The target, a DUF4864 domain-containing protein from Alphaproteobacteria: MKHMFRWVAVGLLMGLCATTAGAQGDPAQATVKRVIQEQLSAFAQGDKTGAYSYAAPVIQQRFSNPDIFMQMVTSGYPALISPKIVDFKDYEIRGGRVEQDVMIIASDGSAWMAHYSLQQMEDGLWRISGCWLEKLPGGFV

The starting binder, a nanobody numbered sequentially along its chain: QVQLQESGGGLVQPGGSLRLSCAASGSTSGIDLRGWYRQPPGKQREWVATILSSGSLHYADSVKGRFAISRDNAKNTVYLQMNDLKPEDTAVYYCNALRKKRFSWGQGTQVTVSS

Co-folded model of the target and the binder:
């Protein structure tokens, strides 16, 4: 449940001169999708250091090394470990931030909506600044 | 919400084939996925196959290469073609659909693979 949600600006800040007919989609969203996919692959391979490298500083400050980070993921977010289905849904872009919804069918067959937040770092790279899981009702009992 | 009805189950010999159908009615707009699950005797329900609204197909490892999920949007129907059936495929087969973040399930159809 994301209420109050992220006020936000809807101001679109597409580059100074770009953005005309013919755009094929949002480059930021495409990059964010790749970051999420790569972190999920790192989880599935047990690559703690790789998975941790996609986390934004706000996450790394709370979970100070890859081992602690992975312990949090495996205990609190098991649906992100080797999911059966990953399906990217709606997103919002607000300057250097993207909110991306991802539907997950977990390895046990349960279904979730993962609400990812990402932010762009000073070097231009995107990192995951948050994720919360909404369990979808009517799945397995 | 979505109402689902399976059909096409039955008794078949090992190596045989069946095609299951799952007709959807009621509120069918905005379905994100349709899928098949099965419950073998004495076991928990397990995932078999899913078709996403994009058309993307997904299968459990145990059925890859033998089962094929497909859909006919004009009939609001999803199919499971099951080939090279084995005794371990014996189960009640259920279809489901995810719409507006909520799953709906059919009543199930029995598939029995026995010589």

The site spanned several target strands and a C-terminal loop. On the strands, the binder's Trp47, Thr50, Leu52 and His58 gathered around target Ile85, while in CDR1, Asp32 paired with target Lys89 and Leu33 rested on target Met103. CDR3 reached target Glu134 and the loop beyond it, and framework Arg45 and Trp105 met target Phe140.

All structures and binding outcomes here were computed, and none was measured in an experiment. Each mutant was compared with the template, meaning the best design up to that point.

The first mutant combined Asp32 to Gly, Leu52 to Phe, Leu98 to Asp and Phe103 to Leu, and was a far poorer predicted binder. It had no reliable docked structure. It gave up the salt bridge to target Lys89 and put a charge where Leu98 had touched the target's hydrophobic Met103 and Leu136. Either could have been costly, but the mutations were not separated.

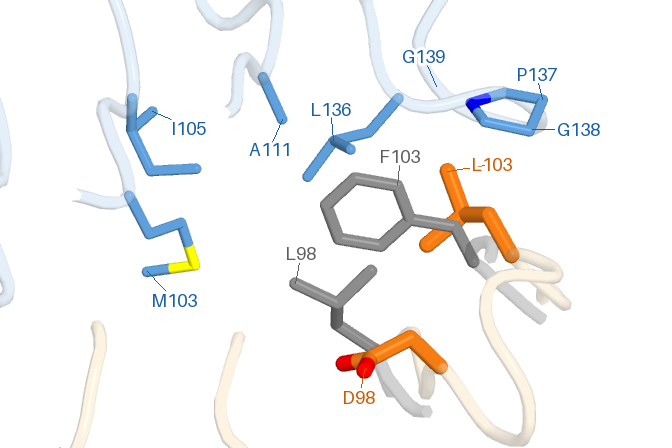
Phe103 to Leu and Leu98 to Asp, laid onto the template's pose near target Met103, Leu136 and Gly138, with old side chains gray, new ones orange and target residues blue. These views use one predicted model apiece and draw its polar contacts as dashes; a bond that most other predictions lack is treated as absent in the text.

Lys101 to Arg with Phe103 to Gln, both in CDR3, was predicted to be highly advantageous. The lysine had formed a salt bridge with target Glu134. Arginine, whose guanidinium group can engage neighboring carboxylates, bridged to target Asp101 as well and lay against target Met113. Gln103 kept the phenylalanine's backbone hydrogen bond to target Pro137 and added a hydrogen bond to the backbone of target Leu136. Framework Tyr37 also gained one to the backbone of target Gly109. The pair shared the credit, and this mutant became the template.

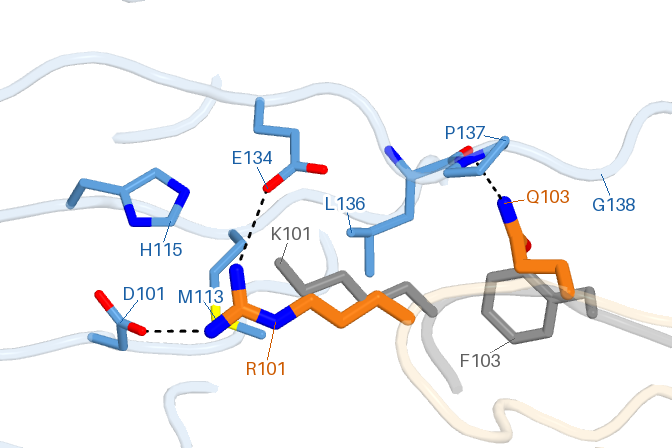
Lys101 to Arg and Phe103 to Gln, with target Asp101, Met113, Glu134, Leu136 and Pro137.

Changing His58 to Tyr, Arg101 to Tyr, Arg102 to Val and Gln103 to Leu was predicted to be severely damaging. No dependable pose emerged. Tyrosine could not supply Arg101's charge, nor leucine the hydrogen-bonding amide of Gln103, so the loss of polar partners was a plausible cause.

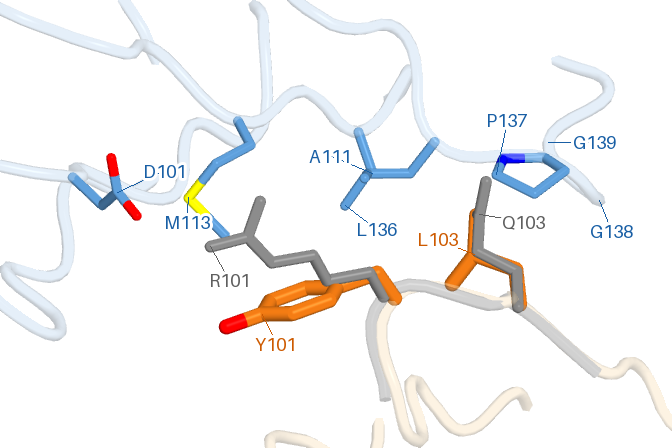
Arg101 to Tyr and Gln103 to Leu, with target Asp101, Met113, Leu136 and Pro137.

The next mutant carried Leu33 to Phe, Ser53 to Glu, His58 to Tyr and Gln103 to Leu, and was a poorer predicted binder. Phe33 extended from target Met103 to Ile105, Tyr58 stayed on target Ile85, and position 53 remained without a lasting contact. Leu103 lost the hydrogen bond to target Leu136, and Tyr37 lost its bond to target Gly109. New framework contacts with target Ser107 and Asp108 apparently did not compensate.

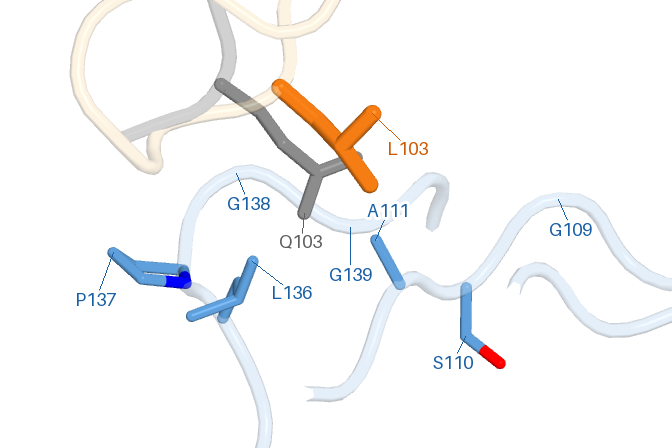
Gln103 to Leu, with target Ser110, Ala111 and Leu136 through Gly139.

Leu98 to Phe, on its own, gave a much poorer predicted binder. The leucine had sat against target Leu136, whereas the mutant could not be placed with confidence. Since both side chains are hydrophobic, the likely difficulty was fitting a large, rigid ring into this part of the interface.

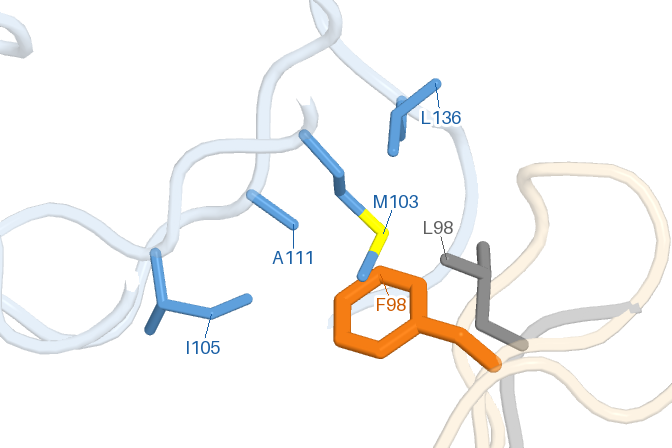
Leu98 to Phe, with target Met103, Ile105, Ala111 and Leu136.

Leu98 to Val was predicted to be advantageous. The shorter, beta-branched side chain traded contact with target Leu136 for target Met103. Around it, Asp32 reached target Met103, Leu33 reached target Ile105, and Gln103 reached target Ala111. This suggested that valine let the binder settle closer to the strands. Val98 joined the template.

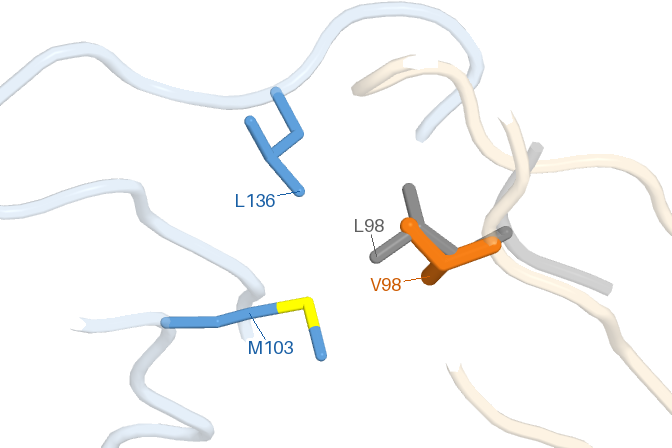
Leu98 to Val, with target Met103 and Leu136.

Asp32 to Trp, His58 to Met, Arg101 to Ile and Arg102 to Met were together predicted to be very damaging. The binding geometry was left uncertain. Hydrophobic residues had replaced the partners of target Lys89, Asp101 and Glu134, which probably suited this charged surface poorly.

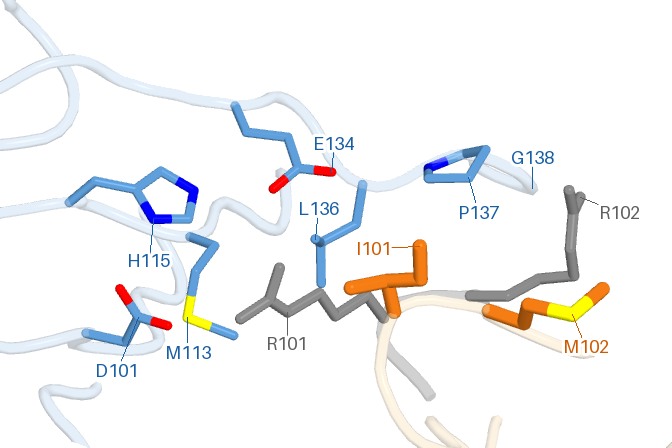
Arg101 to Ile and Arg102 to Met, laid onto the template's pose near target Asp101, Met113, Glu134 and Pro137.

Pairing Leu33 to Met with Leu52 to Gly produced a far poorer predicted binder. Met33 kept the leucine's contacts with target Met103 and Ile105 and extended to target Asp87. In CDR2, however, Leu52 had covered target Ile85 and Asp87, and glycine had no side chain to take its place. That lost packing was the likelier cause.

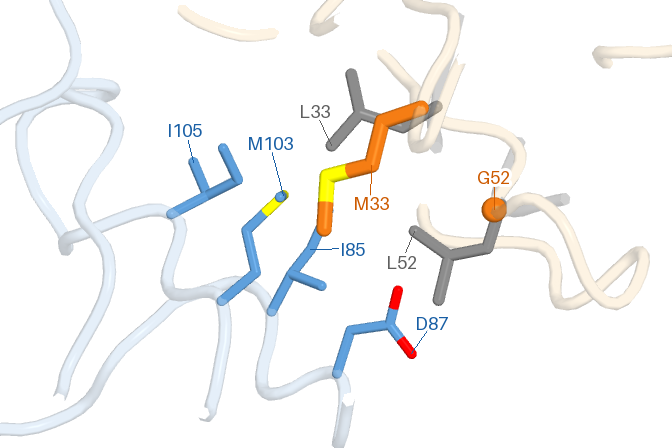
Leu33 to Met and Leu52 to Gly, with target Ile85, Asp87, Met103 and Ile105.

A mutant with Leu33 to Ile, Thr50 to Ser, Arg101 to Asp and Gln103 to His was also a much poorer predicted binder. It yielded no trustworthy complex. The charge reversal was the leading suspect, because the binder now offered a carboxylate to target Asp101 and Glu134, which would be expected to repel it.

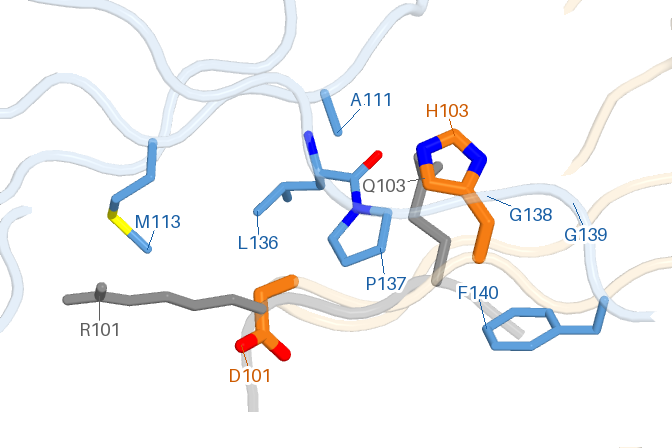
Gln103 to His and Arg101 to Asp, with target Ala111, Met113 and Leu136 through Phe140.

Gln103 to Leu, made alone, was predicted to be strongly damaging. Leucine preserved the packing on target Ala111 and Gly138 and the backbone bond to target Pro137, but lost the hydrogen bond to target Leu136. Farther away, Tyr37 lost its bond to target Gly109, and Trp47 and Leu52 came off target Ile85, although Tyr94 and Trp105 found new contacts. In this template, the glutamine seemed to help position the whole binder.

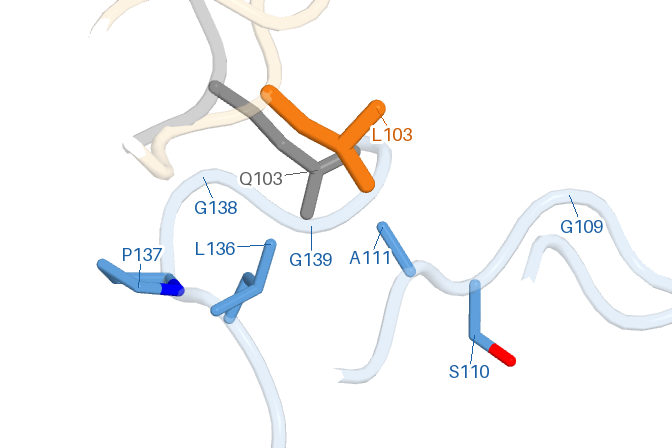
Gln103 to Leu, with target Gly109, Ala111 and Leu136 through Gly139.

The combination of Asp32 to Pro, Leu33 to Gly, Arg102 to Ser and Gln103 to His gave a far poorer predicted binder. Its placement was unresolved. CDR1 had lost both its charge for target Lys89 and its hydrophobic cover for target Met103 and Ile105. Adjacent proline and glycine residues might also have reshaped that loop.

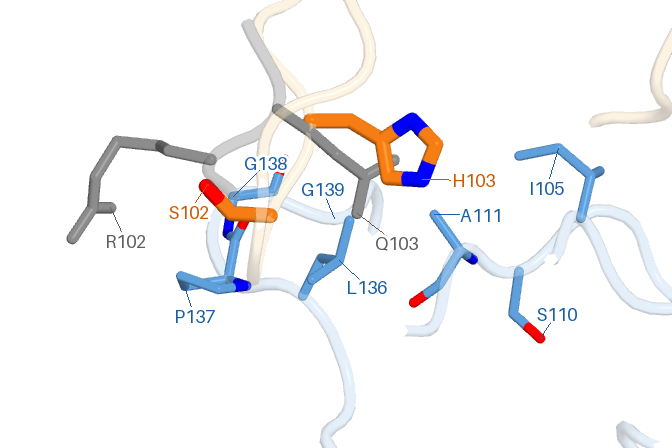
Gln103 to His and Arg102 to Ser, laid onto the template's pose near target Ala111, Leu136, Pro137 and Gly138.

Asp32 to Tyr with Arg102 to Phe was predicted to do severe damage. Asp32 had lain against target Lys89 and Met103, and Arg102 against target Pro137. With aromatic rings at both positions, no convincing pose was found. Crowding was possible, but there were no contacts to confirm it.

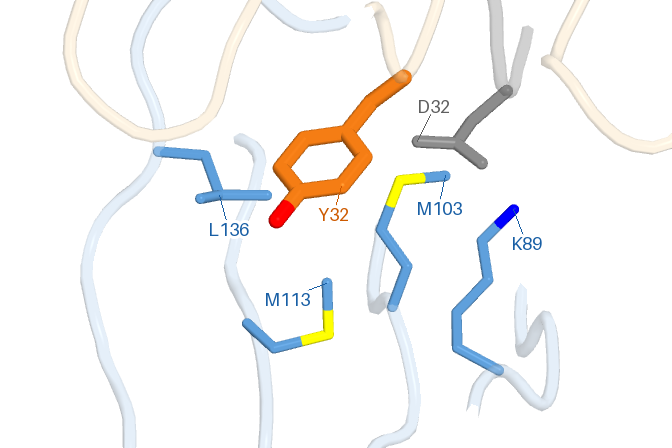
Asp32 to Tyr, with target Lys89, Met103, Met113 and Leu136.

Asp32 to Gln with Arg102 to Val was predicted to be tolerated, with essentially no change. Gln32 lost the salt bridge and only grazed target Lys89 and Met103, while Val102 still lay on target Pro137. Leu33 left target Ile105, and Gln103 gained packing on target Leu136. The Lys89 bridge therefore looked dispensable here, so its loss alone was unlikely to explain the earlier setbacks at position 32. The template stayed as it was.

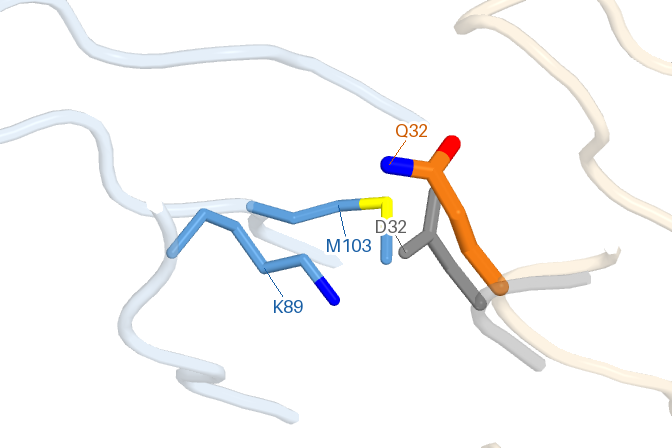
Asp32 to Gln, with target Lys89 and Met103.

Thr50 to Ser with Arg101 to Phe made a much poorer predicted binder. Serine, lacking threonine's methyl group, hardly reached target Ile85. Phe101 still touched target Met113 but could not form salt bridges with target Asp101 and Glu134. Packing alone seemed a poor substitute for charge there, although the serine may have contributed.

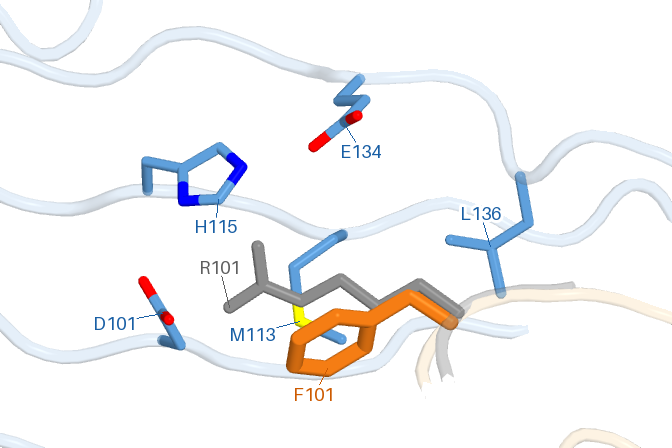
Arg101 to Phe, with target Asp101, Met113, His115 and Glu134.

Leu33 to Met, Ser53 to Glu, Val98 to Ile and Arg102 to Val together gave a better predicted binder. Met33 again added target Asp87 to its contacts with Met103 and Ile105, this time with the binder's Leu52 intact. Ile98 kept valine's branching and its contact with target Met103, and its extra carbon reached target Leu136. Glu53 lost the serine's faint contact with target Lys89, and Val102 only brushed target Pro137. Fuller packing at positions 33 and 98 was the likeliest explanation, though neither was isolated. All four mutations entered the template.

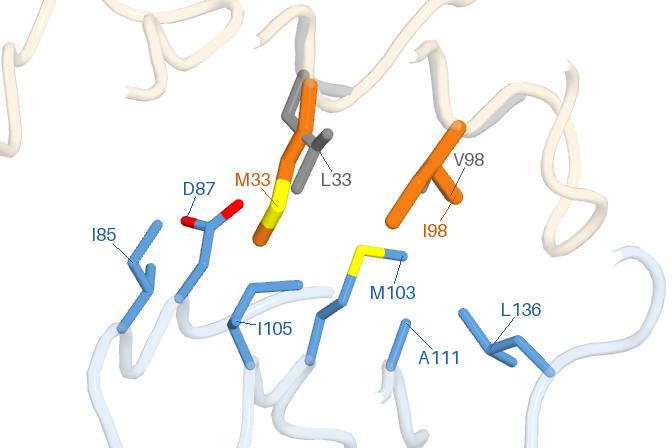
Leu33 to Met and Val98 to Ile, with target Asp87, Met103, Ile105 and Leu136.

On that template, His58 to Tyr with Gln103 to Leu was predicted to be neutral. Tyr58 sat on target Ile85 as histidine had. Leu103 gave up the hydrogen bond to target Leu136 but packed against that residue, and Val102 settled onto target Pro137. This packing may have offset the loss, suggesting that the cost of leucine depended on its surroundings. Neither mutation was kept.

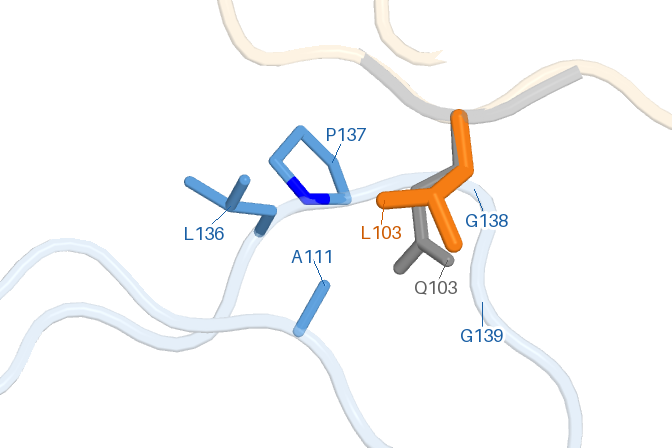
Gln103 to Leu, with target Ala111 and Leu136 through Gly139.

Met33 to Tyr, His58 to Tyr, Arg101 to Lys and Gln103 to Leu were jointly predicted to be damaging. Because the mutations at 58 and 103 had been tolerated together, suspicion fell on the other two. Lys101 bridged to target Asp101 but no longer to Glu134, and Tyr33 lost target Asp87. The binder's Asp32 and Ile98 also drew away from target Met103.

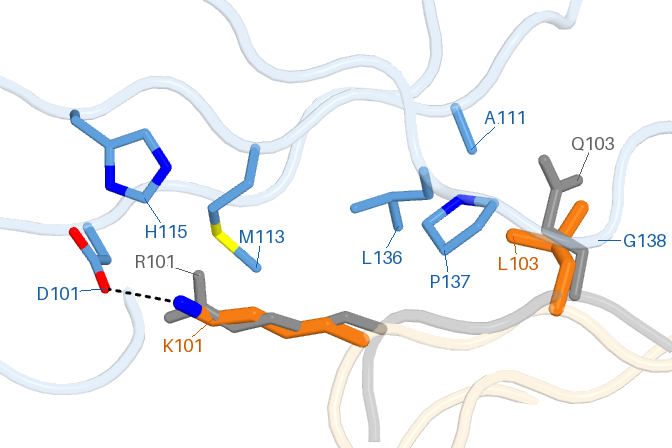
Arg101 to Lys and Gln103 to Leu, with target Asp101, Met113, Leu136 and Pro137.

The best design overall carried Leu33 to Met, Ser53 to Glu, Leu98 to Ile, Lys101 to Arg, Arg102 to Val and Phe103 to Gln. It was a far better predicted binder than the starting nanobody, with a confidently modelled interface.

Its sequence: QVQLQESGGGLVQPGGSLRLSCAASGSTSGIDMRGWYRQPPGKQREWVATILESGSLHYADSVKGRFAISRDNAKNTVYLQMNDLKPEDTAVYYCNAIRKRVQSWGQGTQVTVSS

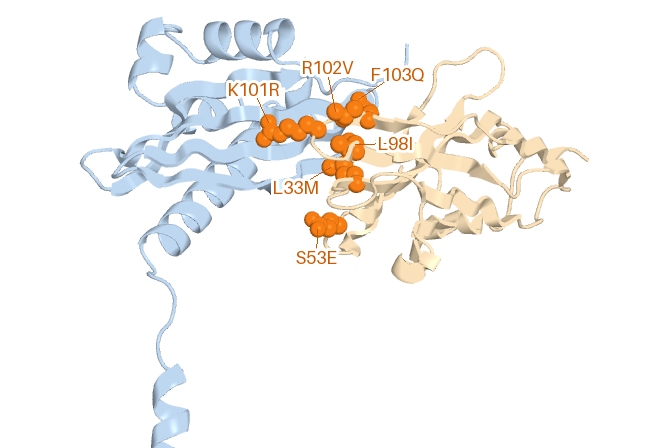
The whole final complex, with the target pale blue, the binder pale orange and side chains that differ from the start as orange spheres.

For this target, the predictions favored arginine at binder position 101, spanning target Asp101 and Glu134. Every mutant that replaced it fared worse, though each carried other changes. At binder position 103, they favored glutamine, bonded to the backbone of the target's C-terminal loop. Leucine there was tolerated only in one setting.

Over target Met103, Ile105 and Leu136, they favored aliphatic side chains: isoleucine or valine at binder position 98, and methionine or leucine at 33. Aromatic rings at either position appeared only in poorer predicted binders, as did smaller replacements for Thr50 and Leu52, which covered target Ile85 with Trp47 and His58. Binder position 32 accepted aspartate or glutamine, while mutants with glycine, proline or an aromatic residue there fared badly. Positions 53 and 102 contributed little direct contact in the best design, and the unchanged framework residues Tyr37, Arg45 and Trp105 completed the interface around target Phe140.